A protein surface that mixes greasy side chains with polar and charged ones sets a binder two tasks at once: cover the nonpolar atoms snugly, and give any polar group it pulls out of water a suitable partner. This site on nicotinamidase from Enterobacteriaceae is such a mixture. One helix presents methionine and phenylalanine alongside histidine and glutamate, with a leucine on a nearby strand and an aspartate beyond it.

The target sequence, which may be a single domain of the enzyme: MTVYSAFFDNGRRQKTTLDDWLRDHEIDELIIMGLATDYCVKFTVLDALQLGYKVNVITDGCRGVNIQPQDSAHAFMEMSAAGATLYTLADWEETQE

The starting binder, a nanobody: QVQLVESGGGMVQPGGSLRLSCAASGFTFSKYYMSWVRRAPGKGPEWVSTIFPNPKLTFYADSVKGRFTISRDNAKNTLYLQMNSLKPEDTALYYCARGLPGPHTGLSYDHWGQGTQVTVSS

Predicted starting complex, target first:
Amino acid sequence: MTVYSAFFDNGRRQKTTLDDWLRDHEIDELIIMGLATDYCVKFTVLDALQLGYKVNVITDGCRGVNIQPQDSAHAFMEMSAAGATLYTLADWEETQE
Amino acid sequence: QVQLVESGGGMVQPGGSLRLSCAASGFTFSKYYMSWVRRAPGKGPEWVSTIFPNPKLTFYADSVKGRFTISRDNAKNTLYLQMNSLKPEDTALYYCARGLPGPHTGLSYDHWGQGTQVTVSS
């Protein structure tokens, strides 16, 4: 299975340029959503947390592959357990007021 | 000690509704992921729905989306499953399960209720 992250290339042999770019722009908090919840999104979130970012995930902005029916729910549990904060889009918008 | 007690099952005709309850005790209910899992005759367990400690975060199996609603009342230590538009294939023993967070393959449940039977038959 090929696994992608925004922070490391396929196979995790090299960092992408994303971490350096974010630090150069003094970004320390991320809002993450996209495809696929149980693959690229999960790995990006876990990498970002390990790299020291504050991570917010918009759950209804994510769609999973769901080889098993519960795979998206499991992925969000893993992200939350690792320190990500999970929101629906509506709740996130409410916090920005 | 952790206890989970399901209730609200019964017989209902296709298209009917039932509301399942799960009374929880012996732990800080509001801190745990809670799930409904069902077992049809002769089949293995099938995940139905999960609700997070944040009760706005809910997830459903495709087979029940739009028909079932999971909810929780943290003040009453109670998990609910509202089941609408019931079909014969929903016939099963329904279990309330306490989920553990973490980097597991698949959901990890450390405590289960005894289940409540739902039978959908014309």

Nothing here has been measured, and both the structures and the outcomes are computed predictions. Residues are numbered sequentially along each chain, without an antibody numbering scheme.

At the start, all three of the nanobody's binding loops take part. In CDR1, Tyr33 lies against target Met77 and hydrogen-bonds to target Ser80. In CDR2, Phe52, Leu57 and Phe59 together cover the target's Ala73, Phe76, Met77 and Leu86, while Lys56 forms a salt bridge with target Asp91. In CDR3, Leu107 meets the target's Gln70, His74 and Met77. Framework Trp47 rests on the target's Pro69 and Gln70. Each step makes an edit to the running best and ranks the variant against it.

Gly99Thr, in CDR3, is predicted to enhance affinity. Glycine has no steady contact with the target, and threonine only grazes target Met77. More happens further along the loop, where Pro101 settles against that methionine and the backbones of Gly102 and His104 hydrogen-bond to target His74. Threonine allows fewer backbone shapes than glycine, so it may help by steering the loop toward the helix. The edit is carried forward.

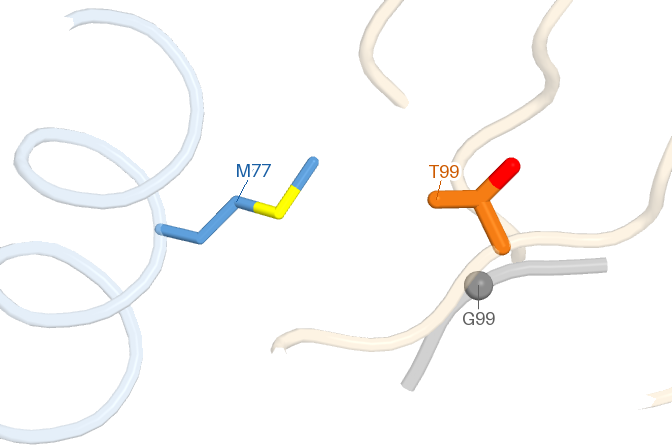
Gly99Thr beside target Met77, with the old residue in gray, the new side chain in orange and target residues in blue. These views use one predicted model apiece and draw its polar contacts as dashes; a bond that most other predictions lack is treated as absent in the text.

For Lys56Gly, in CDR2, the computed change in binding is a large decrease. Lysine lies against target Asp91 and pairs its positive charge with the carboxylate. Glycine can do neither, and the variant cannot be placed on the target with confidence. The missing salt bridge is a likely cause, though a looser loop could contribute. Lys56 stays.

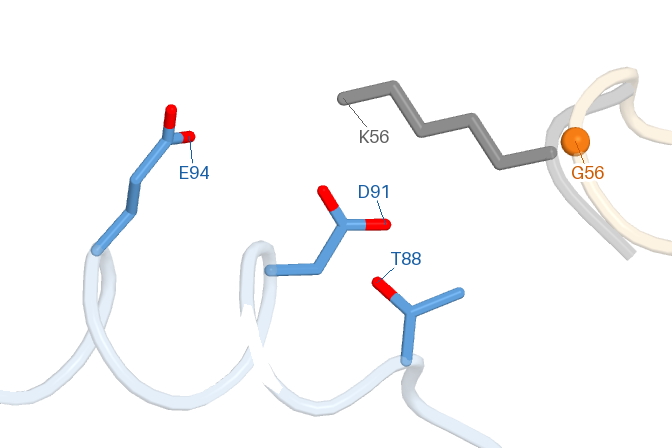
Lys56Gly with target Thr88, Asp91 and Glu94.

Next to the running best, the Tyr33Leu variant is predicted to bind far worse. The CDR1 tyrosine presses against target Met77, whereas leucine yields no reliable arrangement of the complex. Aromatic rings interact favorably with methionine's sulfur and its neighboring carbons, and a smaller, branched side chain may be a poor substitute. The edit is dropped.

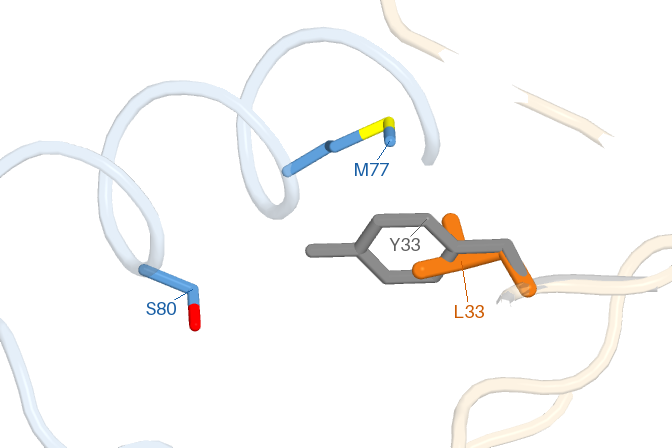
Tyr33Leu with target Met77 and Ser80.

Leu57Tyr, in CDR2, is modelled as sharply reducing affinity. Leucine contacts the target's Thr59 and Leu86. Tyrosine keeps those contacts, reaches target Tyr87 and hydrogen-bonds to the backbone of target Leu86, but over in CDR3, Gly106 loses its backbone hydrogen bond to target His74. Perhaps the larger ring shifts how the binder sits, since the local gains give no hint of such a loss. Leu57 remains.

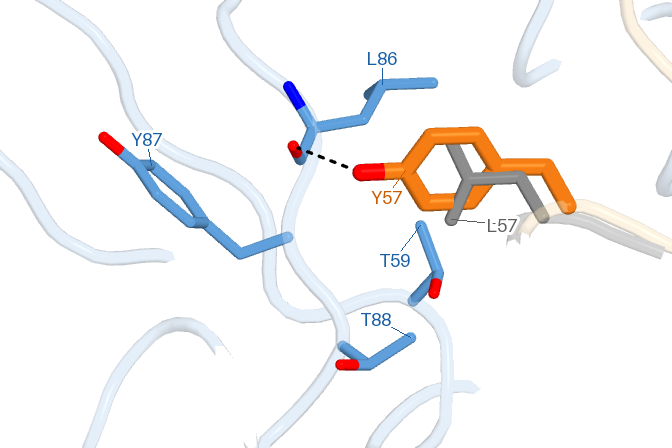
Leu57Tyr among target Thr59, Leu86, Tyr87 and Thr88.

With Lys56Tyr, predicted binding decreases. The salt bridge to target Asp91 disappears, and the neutral ring only brushes that residue and target Thr88. The penalty is milder than with glycine, which suggests that a side chain is worth something here even though bulk does not replace charge. The running best keeps its lysine.

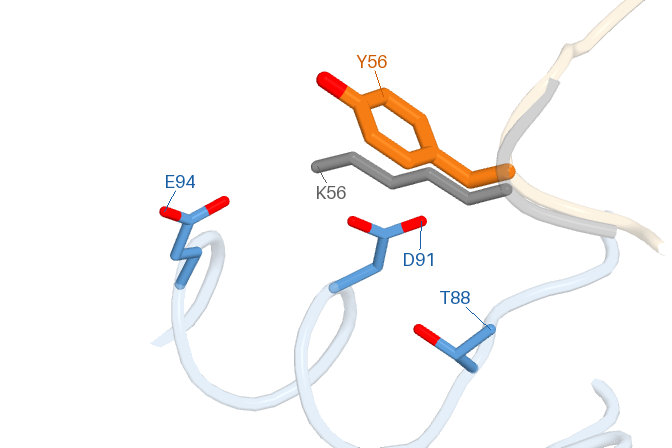
Lys56Tyr with target Thr88, Asp91 and Glu94.

Compared with the running best, Tyr33Asp is expected to bind far worse. The ring that lies against target Met77 gives way to a short, charged side chain, and no dependable binding geometry emerges. A carboxylate is costly to remove from water and offers methionine little nonpolar surface, which plausibly explains the result. Tyr33 is retained.

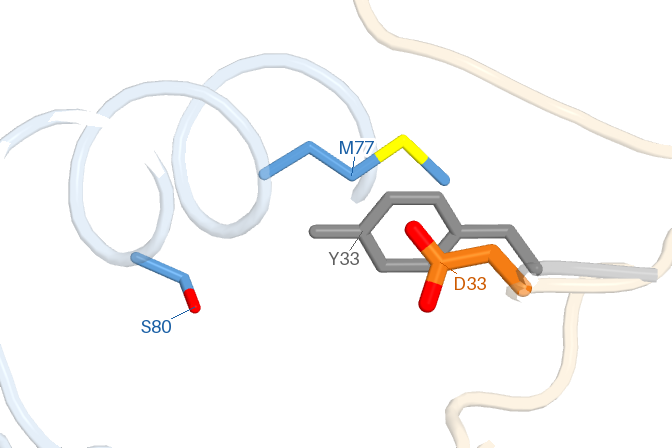
Tyr33Asp with target Met77 and Ser80.

Asn54Pro, in CDR2, is predicted to reduce affinity greatly. Asparagine makes only glancing contact with target Leu86, yet with proline the whole placement of the binder becomes uncertain. So faint a contact hardly explains the loss. Proline restricts the backbone and removes its amide hydrogen, so it may distort the loop that carries Phe52 and Lys56. The edit is set aside.

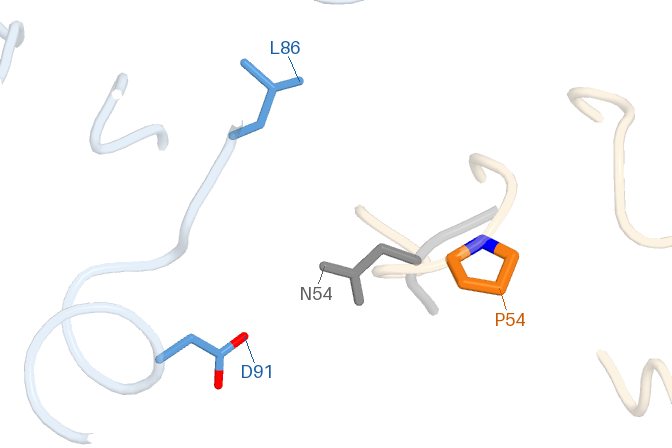
Asn54Pro with target Leu86 and Asp91.

For Pro103Ser, in CDR3, the computed change in binding is an increase. Proline has no lasting target contact, and serine just skims the target's His74 and Glu78. Elsewhere, binder Thr99 takes over from Pro101 against target Met77, binder His104 loses its backbone hydrogen bond to target His74, and binder Leu57 leaves target Thr59. These exchanges do not clearly explain the gain, though removing proline may let the loop relax. Ser103 joins Thr99 in the running best.

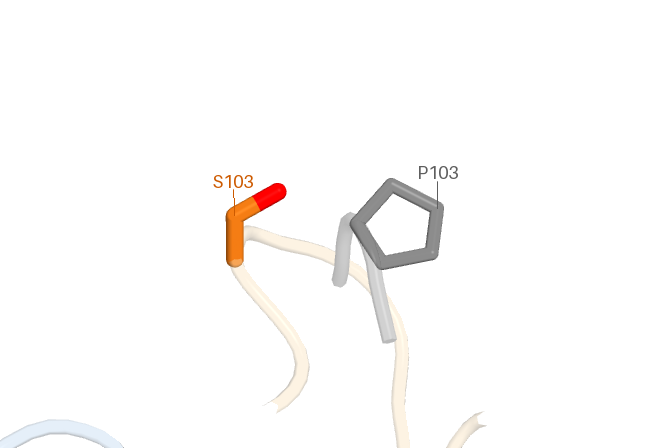
Pro103Ser, with the previous binder overlaid on the new pose and no target residue near enough to draw.

Set against the running best, Tyr33Val is predicted to bind far worse. Valine still contacts target Met77, as tyrosine does, but binder Leu107 loses its hold on that residue. New contacts form from binder Thr50, Asn54 and Leu57 to target Ala73, Asp91 and Thr59, respectively, without making up the difference. A small side chain seems to unsettle the packing around the methionine, and the edit is discarded.

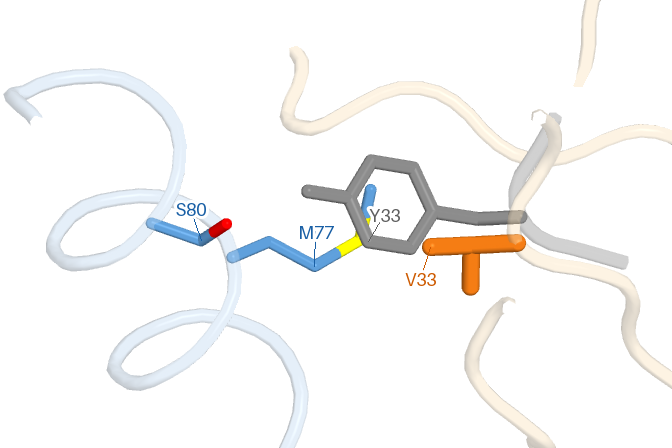
Tyr33Val with target Met77 and Ser80.

Asn54Tyr is modelled as strongly affinity-reducing. Asparagine's light touch on target Leu86 is gone, and tyrosine finds no steady partner. Binder Pro55 now meets that leucine, but Lys56 loses its packing and salt bridge with target Asp91, and Thr99 comes away from target Met77. As with proline, the likely lesson is that Asn54 supports a CDR2 shape that positions its neighbors. It stays.

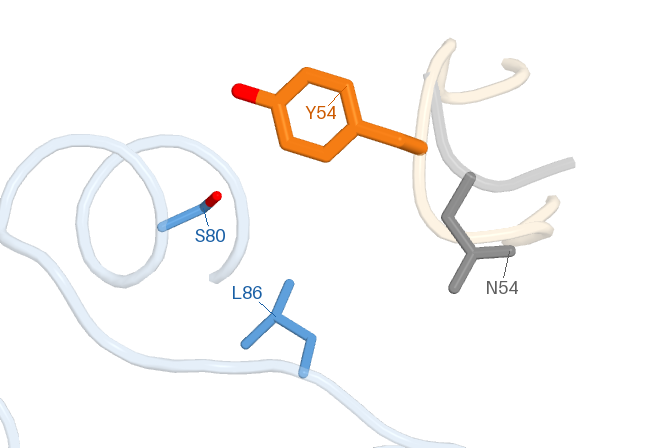
Asn54Tyr with target Ser80 and Leu86.

With Thr50Ile, in CDR2, predicted binding shows essentially no change. Threonine has no consistent target contact, and isoleucine only just reaches the target's Ala73 and Met77. Binder Phe59 gains contact with target Thr59, while Pro101 replaces Thr99 against target Met77. The added nonpolar surface apparently engages too lightly to matter, and the running best is unchanged.

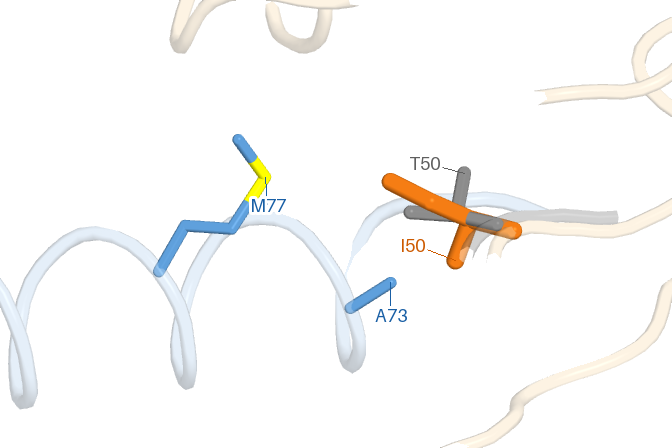
Thr50Ile with target Ala73 and Met77.

Next to the running best, the Pro101Leu variant is expected to bind better. This CDR3 proline only grazes the target's Met77 and Ala81, whereas leucine nestles against the target's His74, Met77 and Glu78. Binder Thr99 gives up its packing with the methionine. Leucine's longer reach probably lets it cover adjacent turns of the helix, including the carbon-rich parts of polar side chains. The edit is carried forward with Thr99 and Ser103.

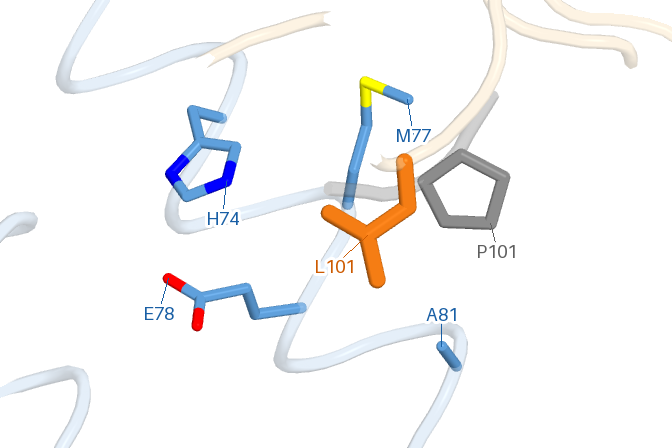
Pro101Leu with target His74, Met77, Glu78 and Ala81.

Tyr33Trp is predicted to be about neutral for affinity. Tryptophan lies against target Met77 as tyrosine does, although binder Leu101 loses contact with target His74. Beside the leucine, aspartate and valine results, this points to a broad aromatic face as the feature that matters here. With no clear gain, tyrosine stays.

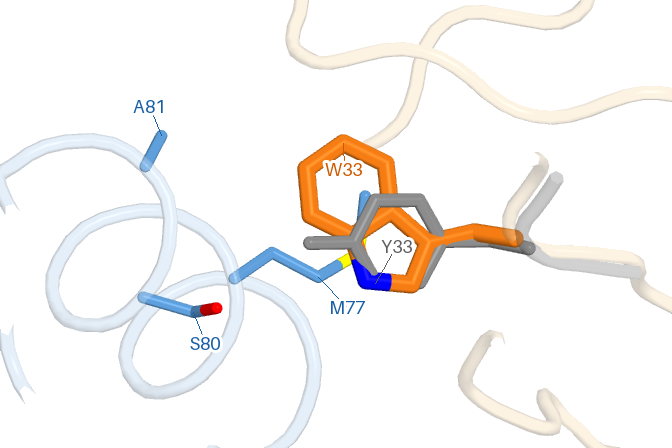
Tyr33Trp with target Met77, Ser80 and Ala81.

For Gly106Lys, in CDR3, the computed change in binding is negligible. Both residues hydrogen-bond to target His74 through the backbone, which may be why the side chain matters little. Binder Trp47 and Phe59 pick up target Ala73 and Thr59, respectively, and the Gly102 backbone bonds to target His74, all without evident benefit. The edit is not kept.

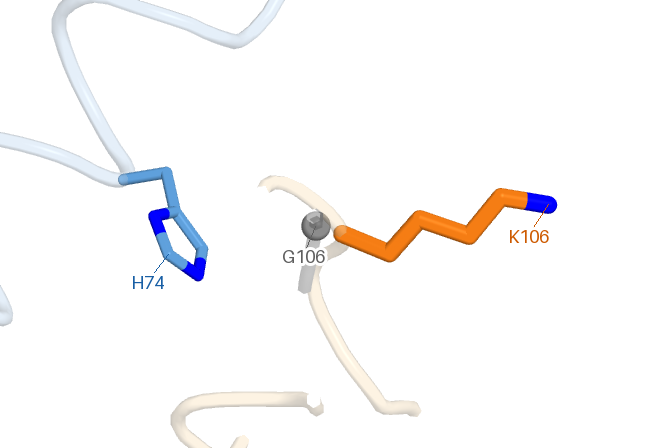
Gly106Lys beside target His74.

The Ser103Thr variant is predicted to bind about as well as the running best. In the current design, the backbone of Ser103 hydrogen-bonds to target His74, and threonine preserves that bond. Its extra methyl group appears neither to help nor to obstruct, so serine remains.

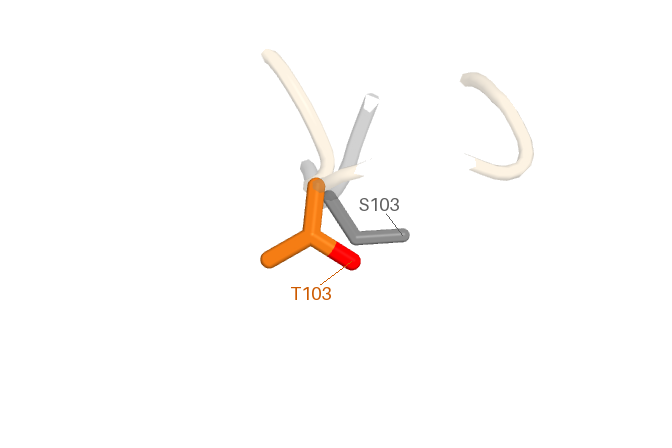
Ser103Thr, with no target residue close enough to be drawn.

Ser103Lys is modelled as roughly affinity-neutral. Serine's backbone bond to target His74 is lost and lysine makes no stable target contact, while binder Phe59 gains target Thr59. That hydrogen bond therefore looks dispensable. Since serine, threonine and lysine fare alike, the earlier gain here may owe more to losing proline than to gaining serine. The running best stands.

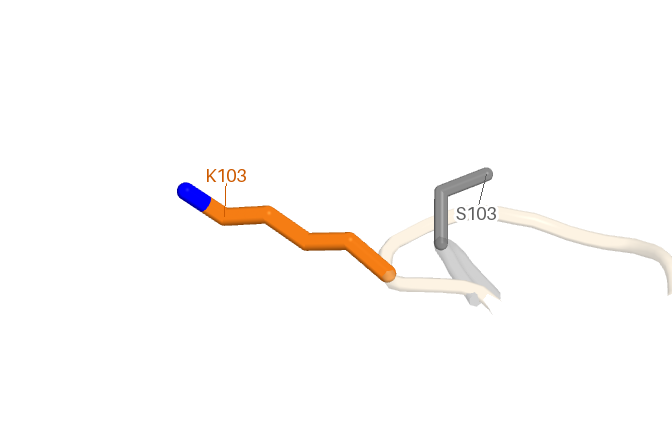
Ser103Lys, with no target residue within drawing distance.

With His104Gly, in CDR3, expected binding is about unchanged. The binder's histidine lightly brushes the target's His74 and Glu78, while glycine offers a backbone hydrogen bond to target His74. Either the side chain contributes little or the new bond offsets its removal. His104 is retained.

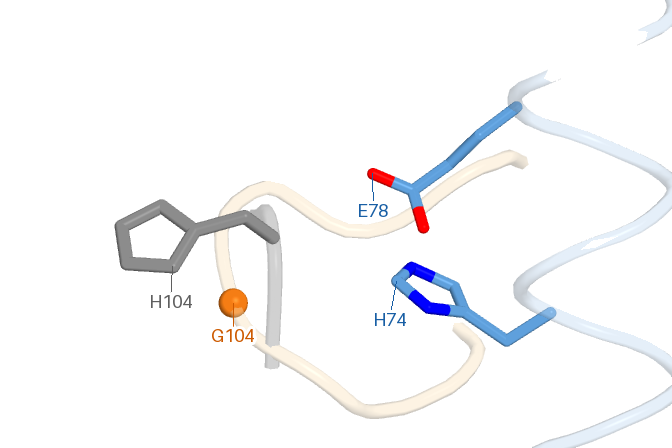
His104Gly with target His74 and Glu78.

Tyr33Leu, now made in a running best that includes Leu101 and Ser103, is predicted to bind far worse. This time leucine does sit against target Met77 in tyrosine's place, but binder Leu107 loses its contact with the methionine, just as it does with valine. The altered CDR3 apparently does not relieve the need for a ring, and the edit is dropped.

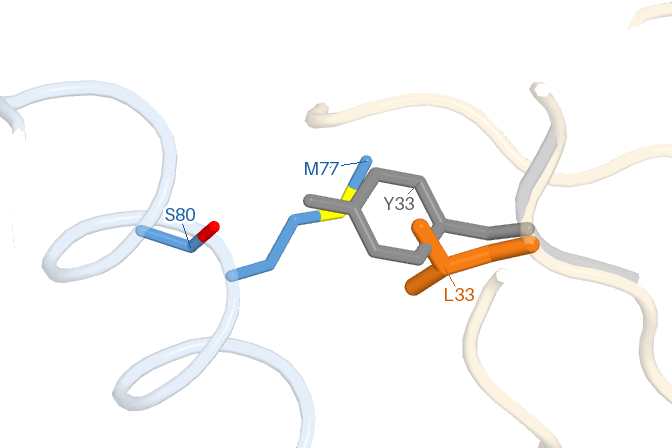
Tyr33Leu alongside target Met77 and Ser80.

The best design overall is Gly99Thr/Pro101Leu/Pro103Ser, with all its edits in CDR3. It is predicted to bind far better than the start, and confidence in its modelled interface is moderate.

Its sequence: QVQLVESGGGMVQPGGSLRLSCAASGFTFSKYYMSWVRRAPGKGPEWVSTIFPNPKLTFYADSVKGRFTISRDNAKNTLYLQMNSLKPEDTALYYCARTLLGSHTGLSYDHWGQGTQVTVSS

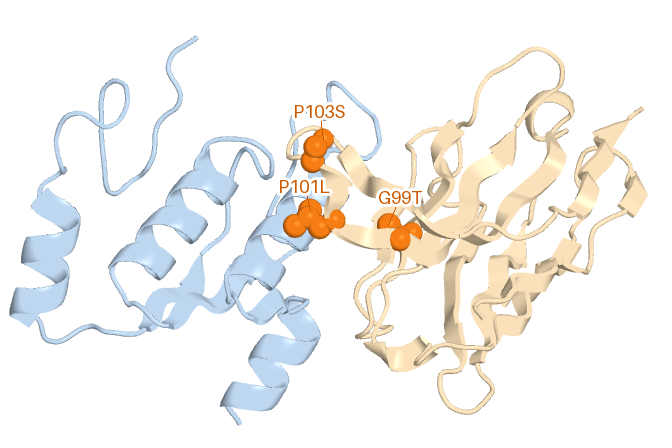
The whole final complex, with the target in pale blue, the binder in pale orange and the side chains that differ from the start as orange spheres.

Against this target, the predictions favor a binder that surrounds target Met77 and covers the nonpolar surface beside it. That means an aromatic residue at binder position 33, either tyrosine or tryptophan, and leucine in preference to proline at 101. The binder's Phe52, Phe59, Leu107 and Trp47 supply further packing, though no edit tests them. In CDR2, the predictions favor lysine at 56 to pair with target Asp91, leucine at 57 against target Leu86, and asparagine at 54, probably for loop shape. In CDR3, they favor threonine over glycine at 99 and serine, threonine or lysine over proline at 103. The hydrogen bonds to target His74 come from this loop's backbone, and binder positions 104 and 106 tolerate the replacements tried.

The changes to avoid in the binder are smaller, nonaromatic side chains at 33, loss of the positive charge at 56, proline or tyrosine at 54, and tyrosine at 57, where extra local contacts come with much weaker predicted binding.